# Mutating a nanobody against a Saprospira dTTP/UTP pyrophosphatase

Target, possibly a single domain of the enzyme: MSASIPLFFPEIEILLASKSPRRQQLLRDMGLRFQQIAQNVEEDYPPTLPLADIALFLAQKKARSVLHLLKKPEQLLLCSDTTVIDAKNSYEKPQSAEEAKAFLRALSGKTHEVRTAVCLWGQEKRYDIVGSSKVEFAELTDQQIEYYVSHFQPFDKAGGYAIQEWIGLIGIKGIQGSYFNIVGLPSQQLFAALCDYQTILDQKK

Starting nanobody: QVQLQESGGGLVQAGGSLRLSCAASGSIFDFFIMGWYRQAPGKQREFVAISFGEHPTSAGSVKGRFTISRDNAKNTVYLQMNSLEPEDTAVYYCNVKLARQRYWGQGTQVTVSA

The two are predicted to dock like this:
């Protein structure tokens, strides 16, 4: 890590089990110390699981798979999953341009929910956090959808879009809840959990 | 596990029609994505059509001729193929994406004679 970030929890080491560049950048912008770790768990889930429960289920699955990497009281695993959902569907990461366009057509002119779960697990305490935000799309034209998909290739993003990209500038009418939750972390809730964990560490000194 | 079984393929003359069916086994409700792909001899497997929500999508080469539909009560997706051309000759594969996993059928042969 570059040395000029103001550290708020210098003794806490976050073990980040996420490949998401967006989550890494959010942690850096929060002034948090972290080390990226590998995890390779399959991201399948029971098809009967309620849509609202998918993100937490998968975050917990990821956390269990790397629990053995916790070695010290000051270490916290951070495992996360983000889902884009409405009443009937989960909009996973699209595997093709055709899927991405189909998702954006289905989200167009509607409000949907973004849920980001974080399992922040340490030796002293475990936190299961779920952030929920609502996103309202304007009606998107086929030309706008085609342009976005072809130029931004949103295949690593749930719902086939990223709010911080061009589609957010021209196509999102508003949000309810945290912007950062939509990007990839329930950042305020995460920070509150870190404050609580620091208090626990201080009490053991 | 999901198992997929295609049916409805066969031999047809150019200009004819076929209807493919794909039945999914297992306790599956409200499929997220169902679709059809095809592979002609010596070519790569290519997209034909997908059904997601209320917005079916077809490949440009089959637009207007092929229509995808689904019957969620029967866990079945259909591909109605009209105005068939010899270039449509291929093995047609059903595909389901469910709970972040993708499942493929064994395929059904469609042969269009001139």
């Amino acid at each position: 890590m570059s040395a000029s970030i103001p550290l708020f929890f210098p003794e806490i080491e976050i073990l980040l089990a996420s490949k998401s560049p967006r989550r890494q950048q959010l942690l850096r912008d929060m002034g948090l110390r972290f080390q990226q770790i590998a995890q390779n768990v399959e991201e399948d889930y029971p098809p009967t699981l309620p849509l609202a429960d998918i993100a937490l289920f998968l975050a917990q699955k990821k956390a269990r798979s790397v629990l053995h990497l916790l070695k010290k009281p000051e270490q916290l695993l951070l495992c996360s999953d983000t889902t884009v959902i409405d009443a009937k569907n989960s909009y996973e990461k699209p595997q093709s341009a055709e899927e991405a366009k189909a998702f954006l057509r289905a989200l167009s002119g509607k409000t949907h929910e973004v849920r980001t779960a974080v399992c922040l697990w340490g030796q002293e305490k475990r936190y299961d956090i779920v952030g929920s935000s609502k996103v309202e799309f304007a009606e998107l034209t086929d030309q706008q959808i085609e342009y976005y998909v072809s130029h931004f290739q949103p295949f690593d993003k749930a719902g086939g879009y990223a709010i911080q990209e061009w589609i957010g500038l021209i196509g999102i009418k508003g949000i309810q809840g945290s912007y950062f939750n939509i990007v990839g972390l329930p950042s305020q809730q995460l920070f509150a959990a870190l404050c609580d964990y620091q208090t626990i560490l201080d009490q053991k000194k | 596990q999901v198992q997929l079984q295609e049916s409805g393929g066969g031999l047809v003359q150019a200009g004819g029609s076929l209807r493919l069916s794909c039945a999914a086994s297992g306790s599956i409700f409200d499929f997220f994505i169902m679709g059809w792909y095809r592979q002609a001899p010596g070519k790569q497997r290519e997209f034909v059509a997908i059904s997601f929500g209320e917005h079916p999508t077809s490949a440009g080469s089959v637009k207007g001729r092929f229509t995808i539909s689904r019957d969620n009560a029967k866990n079945t997706v259909y591909l109605q193929m009209n105005s068939l051309e010899p270039e449509d000759t291929a093995v047609y594969y059903c595909n389901v994406k469910l709970a972040r996993q993708r499942y493929w059928g064994q395929g059904t042969q469609v042969t269009v004679s001139a």

The target site includes an acidic patch (Glu43, Asp81, Glu92), a loop bearing Tyr45 and Pro47, another running from Lys88 to Gln95, and a helix spanning Glu98 to Ala106. The binder's CDR3 meets the patch and both loops, while CDR2 lies mainly against the helix. Numbering is sequential along each chain and follows no antibody scheme.

All structures and binding outcomes here are computed, not measured. Each round mutates the reference, the best design so far.

## Round 1: p.Phe31Asn + p.Gly53Ala + p.Pro56Thr

None of these binder residues initially holds a steady target contact. Predicted affinity rises, and the variant becomes the reference. Asn31 now rests against target Asn89, Ala53 grazes Asn89 and Ala106, and binder Phe29 reaches target Pro47. Asparagine may suit the polar loop, although no mutation is tested alone.

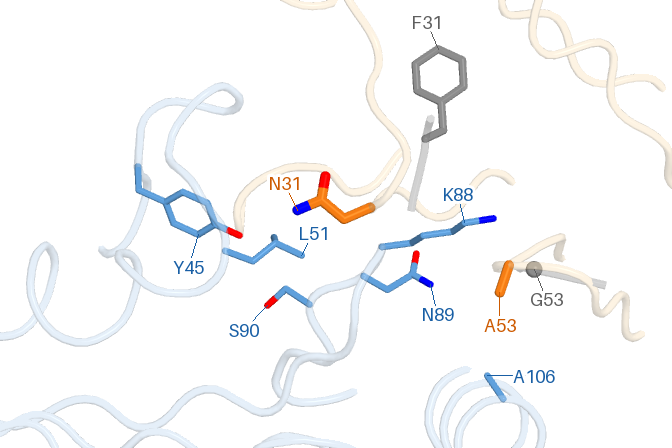
p.Phe31Asn + p.Gly53Ala near target Asn89 and Ala106, with old side chains gray (overlaid on the new pose), new ones orange and target residues blue. The close-ups each come from a single predicted structure, whose polar contacts are dashed; the description keeps to bonds found in a majority of the models.

## Round 2: p.Asp30Ser + p.Lys97Arg

Binder Asp30 skims target Lys88 and Asn89; Lys97 forms a hydrogen bond to the target's Lys93 backbone and a salt bridge with Glu99. The variant is a better predicted binder and is carried forward. Ser30 stays peripheral, while Arg97 keeps both bonds and adds contact with target Gln95, plausibly through its broader guanidinium group.

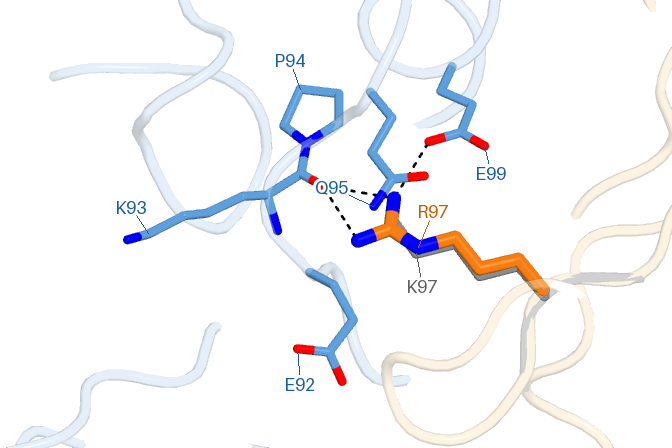
p.Lys97Arg beside target Lys93, Gln95 and Glu99.

## Round 3: p.Phe52Tyr + p.Glu54Met + p.Ala99Met

Binder Phe52 nestles among target Asn89, Tyr91, Ala102, Phe103 and Ala106. Glu54 brushes target Lys88, and Ala99 meets target Tyr45 and Pro47. Predicted affinity falls sharply, so the reference stands. Tyr52 hydrogen-bonds to the target's Ser90 backbone but packs only against Tyr91 and Phe103, suggesting that its hydroxyl displaces the ring. Met54 has no steady partner, and Met99 keeps alanine's.

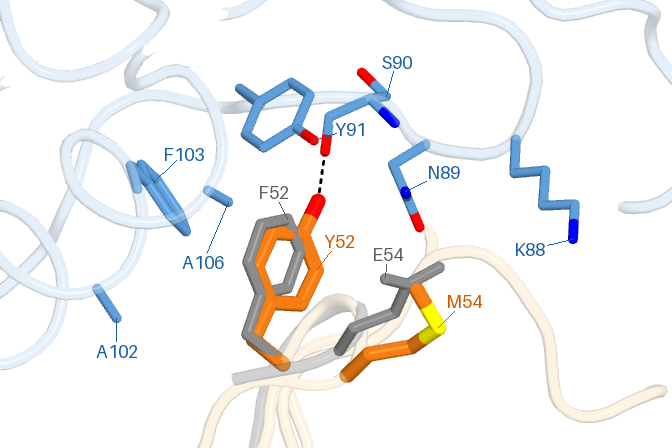
p.Phe52Tyr + p.Glu54Met near target Lys88, Ser90, Tyr91 and Phe103.

## Round 4: p.Phe29Ile + p.Leu98Pro

Binder Phe29 covers target Pro47 and Thr48, and Leu98 also touches Pro47. The pair is predicted to impair binding and is dropped. Ile29 retains target Pro47, but binder Pro98 and Ala99 lose it. Proline's constrained backbone may distort CDR3.

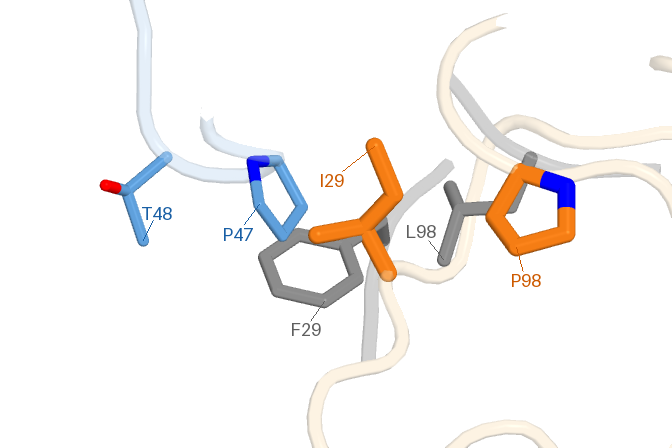
p.Phe29Ile + p.Leu98Pro beside target Pro47 and Thr48.

## Round 5: p.Ser30Phe + p.Asn31Arg

Both binder residues make only glancing contacts, including target Lys88 and Asn89. Predicted affinity is essentially unchanged, and the reference stays. Arg31 hydrogen-bonds to the target backbone at Pro47 and Lys88, while binder Phe29 loses its packing, so gains and losses may cancel.

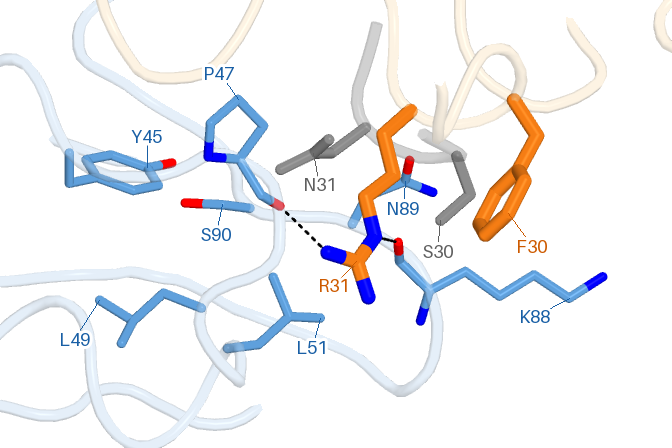
p.Ser30Phe + p.Asn31Arg near target Pro47, Leu51 and Lys88.

## Round 6: p.Ser30Asp + p.Ile33Leu + p.Thr57Met + p.Leu98Pro

Binder Ser30 skims the target's Lys88 loop, Ile33 contacts target Glu99 and Phe103, Thr57 hydrogen-bonds to target Arg105, and Leu98 touches target Pro47. The result, a poorer predicted binder, is set aside. Leu33 keeps its partners, Met57 trades the hydrogen bond for packing against target Glu98 and Lys101, and Asp30 and Pro98 disengage. Proline is again a suspect.

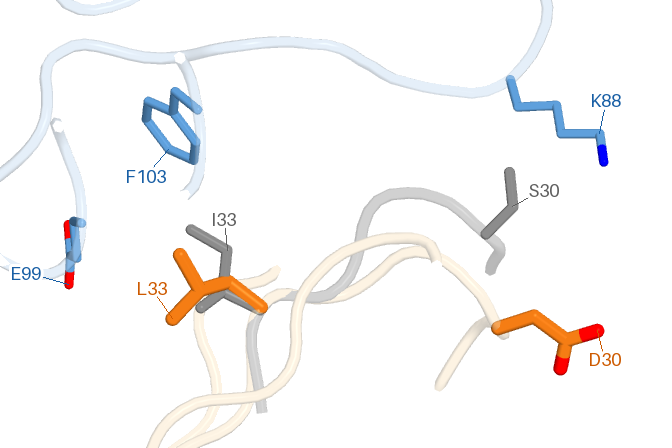
p.Ser30Asp + p.Ile33Leu near target Lys88, Glu99 and Phe103.

## Round 7: p.Phe29Ile + p.Ile33Phe + p.Leu98Glu + p.Arg100Tyr

Binder Arg100 forms salt bridges across the acidic patch and lies against target Tyr45 and Leu58. Binder Phe29 and Leu98 share target Pro47, while Ile33 faces the helix. Predicted affinity falls steeply, and the variant is discarded. Tyr100 hydrogen-bonds to target Glu43 but cannot form salt bridges, and binder positions 98, 99 and 101 lose their packing. Removing positive charge and adding negative charge probably suits this acidic surface badly.

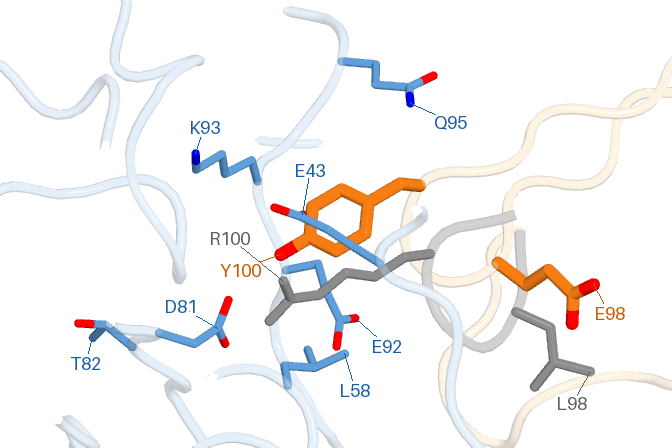
p.Leu98Glu + p.Arg100Tyr near target Glu43, Asp81 and Glu92.

## Round 8: p.Ile50Pro + p.Arg100Leu

Binder Ile50 touches target Glu98, and Arg100 engages the acidic patch. This is a far poorer predicted binder, so the reference holds. The model cannot place it reliably, leaving no contacts to interpret. Lost charge and backbone strain from proline are both possible causes.

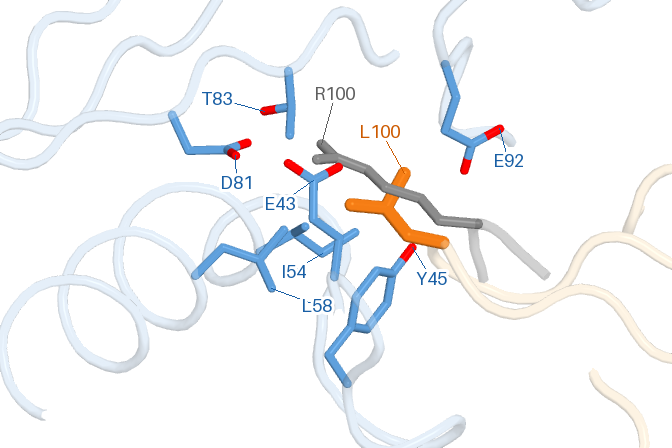
p.Arg100Leu with target Glu43, Asp81 and Glu92.

## Round 9: p.Ile33Val + p.Arg97Tyr + p.Arg100Phe

Binder Ile33 contacts target Glu99 and Phe103; Arg97 pairs with that same glutamate, and Arg100 with the acidic patch. The mutations are predicted to impair binding severely and are not kept. Val33 retains only target Phe103. Tyr97 preserves the bond to target Lys93 and Phe100 keeps arginine's packing partners, but both forfeit their salt bridges. Packing apparently cannot replace charge here.

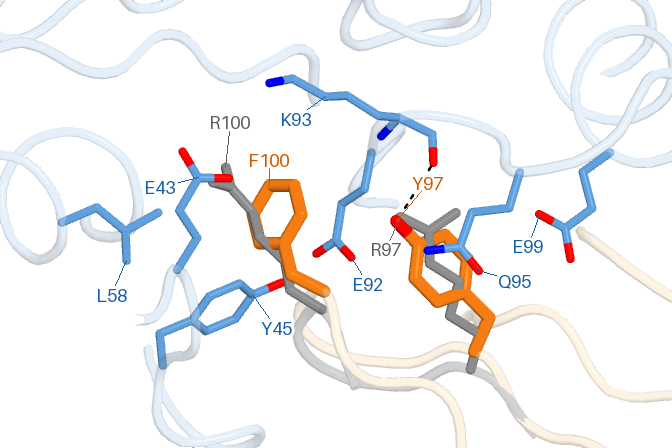
p.Arg97Tyr + p.Arg100Phe near target Glu43, Glu92, Lys93 and Glu99.

## Round 10: p.Phe52Tyr + p.Arg97Thr + p.Ala99Ser

Binder Phe52 sits between target Tyr91 and the helix, Arg97 engages target Lys93, Gln95 and Glu99, and Ala99 touches target Tyr45 and Pro47. Predicted affinity falls far below that of the reference, which is retained. Tyr52 again bonds to target Ser90 and leaves Ala102 and Ala106. Thr97 scarcely reaches target Glu99, while Ser99 bonds to the target's Tyr45 backbone but loses Pro47. The new hydrogen bonds seem insufficient compensation.

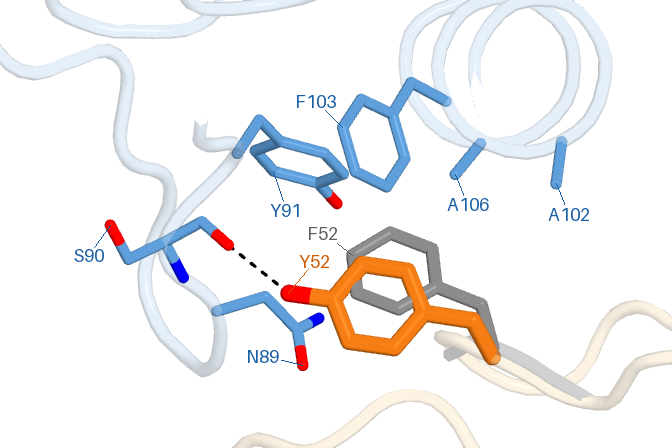
p.Phe52Tyr among target Ser90, Tyr91, Phe103 and Ala106.

## Round 11: p.Phe29Gly + p.His55Val + p.Thr57Val + p.Leu98Val

Binder Phe29 and Leu98 touch target Pro47, His55 lies against target Arg105 and Ala106, and Thr57 hydrogen-bonds to that arginine. The combination is predicted to improve binding and becomes the reference.

Val55 adds target Ala102, Val57 meets target Glu98 and Ala102, and the backbone of binder Thr56 now bonds to Arg105. Compact nonpolar side chains probably fit well over the helix's small alanines. Val98 keeps target Pro47, and binder Asn31 settles against target Ser90. Gly29 makes no steady contact, so the ring there appears dispensable in this combination.

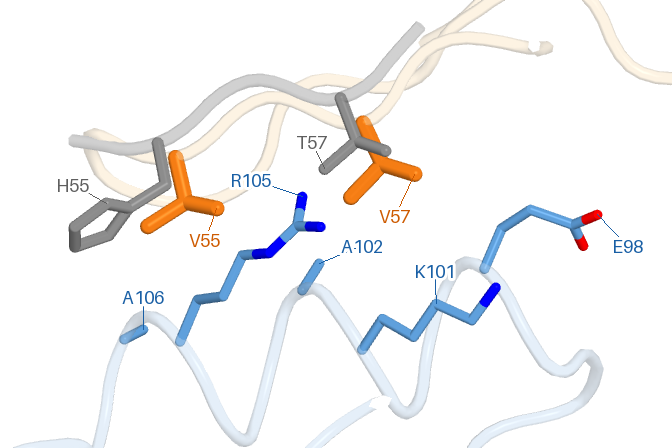
p.His55Val + p.Thr57Val against target Glu98, Ala102, Arg105 and Ala106.

## Round 12: p.Asn31Phe + p.Ile33Thr + p.Val55His

Binder Asn31 hydrogen-bonds to the target's Ser90 backbone, while Ile33 and Val55 rest on the helix. Predicted affinity falls, and the reference remains. Phe31 touches more residues but loses that bond, His55 gives up target Ala102, and Thr33 swaps packing for a hydrogen bond to target Glu99. Binder Arg102 also loses its salt bridge to that glutamate. Any of these losses may contribute.

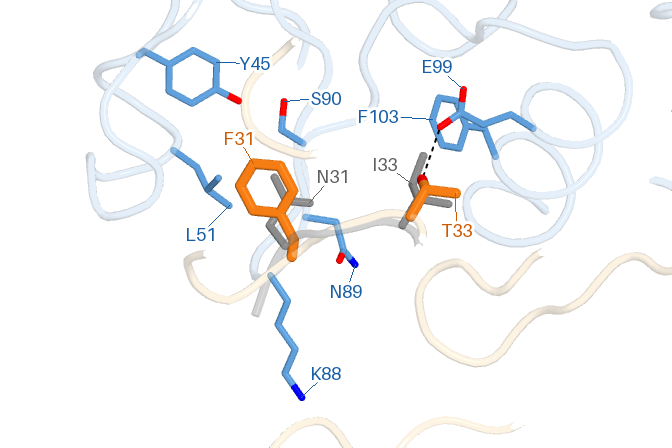
p.Asn31Phe + p.Ile33Thr near target Ser90, Glu99 and Phe103.

## Round 13: p.Asn31Phe + p.Phe32Asn + p.Val55His

Binder Asn31 contacts target Asn89 and Ser90, Val55 covers target Ala102, Arg105 and Ala106, and Phe32 has no steady partner. The variant is a poorer predicted binder and is dropped. Asn32 stays unengaged, while Phe31 and His55 repeat their losses from round 12. At least one of these two reversions is probably costly.

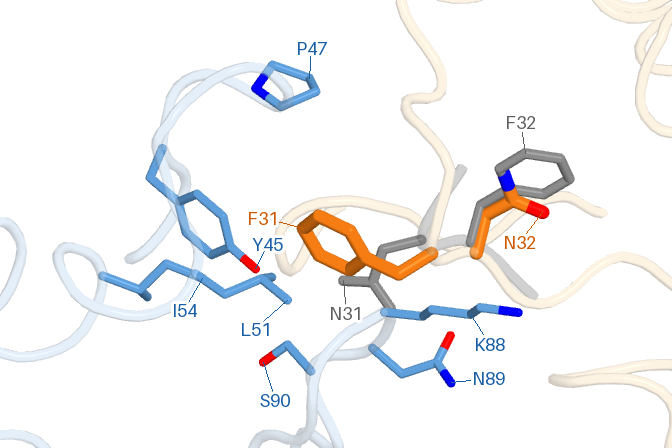
p.Asn31Phe + p.Phe32Asn near target Tyr45, Leu51, Asn89 and Ser90.

## Round 14: p.Glu54Gly + p.Val57Thr + p.Ser58Tyr

Of these binder residues, only Val57 steadily touches the target, at Glu98 and Ala102. Predicted affinity holds roughly level, and the reference is kept. Thr57 regains its bond to target Arg105 as binder Thr56 loses its own, perhaps an even exchange. Gly54 and Tyr58 find no partners.

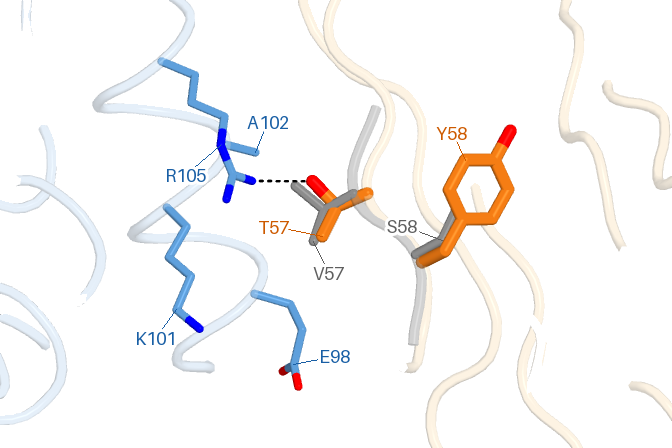
p.Val57Thr + p.Ser58Tyr near target Glu98, Ala102 and Arg105.

## Round 15: p.Ser27Leu + p.Ile28Glu

Both binder residues lightly brush target Pro47. Predicted binding is about the same, so neither mutation is adopted. Leu27 makes no steady contact and Glu28 meets target Thr48, suggesting a tolerant edge of the interface.

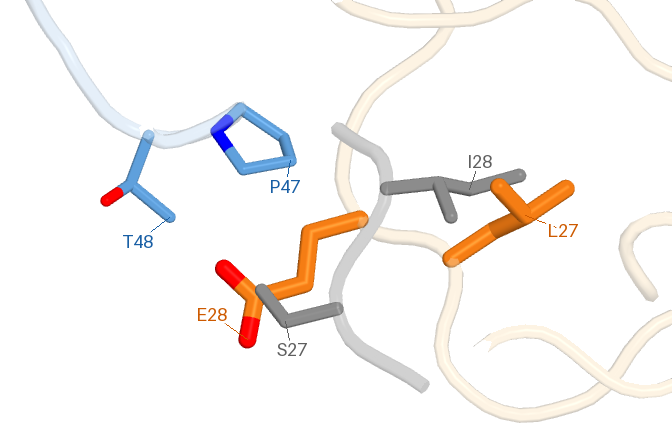
p.Ser27Leu + p.Ile28Glu beside target Pro47 and Thr48.

## Round 16: p.Phe52Leu + p.Arg97Ser + p.Gln101Val

Binder Phe52 contacts target Asn89, Tyr91, Phe103 and Ala106, Arg97 pairs with target Glu99, and Gln101 touches target Asp44. Predicted affinity falls, leaving the reference in place. Leu52 gains target Ala102 but loses Asn89 and Ala106, Val101 keeps Asp44, and Ser97 disengages. The lost salt bridge and ring are both likely contributors.

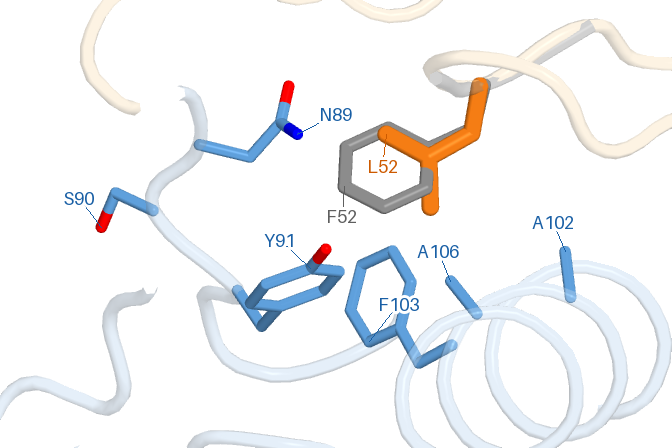
p.Phe52Leu among target Tyr91, Ala102 and Phe103.

## The resulting nanobody

The best design comes from round 11 and is a far better predicted binder than the start. It carries p.Phe29Gly + p.Asp30Ser + p.Phe31Asn + p.Gly53Ala + p.His55Val + p.Pro56Thr + p.Thr57Val + p.Lys97Arg + p.Leu98Val.

Final sequence: QVQLQESGGGLVQAGGSLRLSCAASGSIGSNFIMGWYRQAPGKQREFVAISFAEVTVSAGSVKGRFTISRDNAKNTVYLQMNSLEPEDTAVYYCNVRVARQRYWGQGTQVTVSA

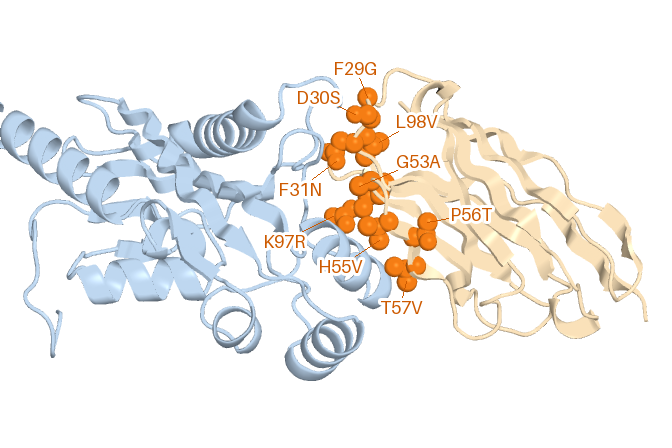
The final complex, with the target pale blue, the binder pale orange and side chains that differ from the start as orange spheres.

## What this target wants from a binder

Because mutations come in groups, single-position preferences are inferences. The predictions most clearly favor a positively charged CDR3, with Arg100 in the acidic patch and Arg97 and Arg102 beside target Glu99. They also favor binder Phe52 against target Tyr91 and Phe103.

Around this core, they favor aliphatic side chains at binder positions 33 and 55 on the helix, Val98 and Ala99 against target Pro47, and Asn31 bonding to the target's Ser90 backbone. Binder position 57 accepts valine or threonine, and positions 27, 28, 30 and 58 appear tolerant.

The predictions disfavor uncharged replacements at binder positions 97 and 100, tyrosine at 52, proline at 98, and restoring Phe31 together with His55.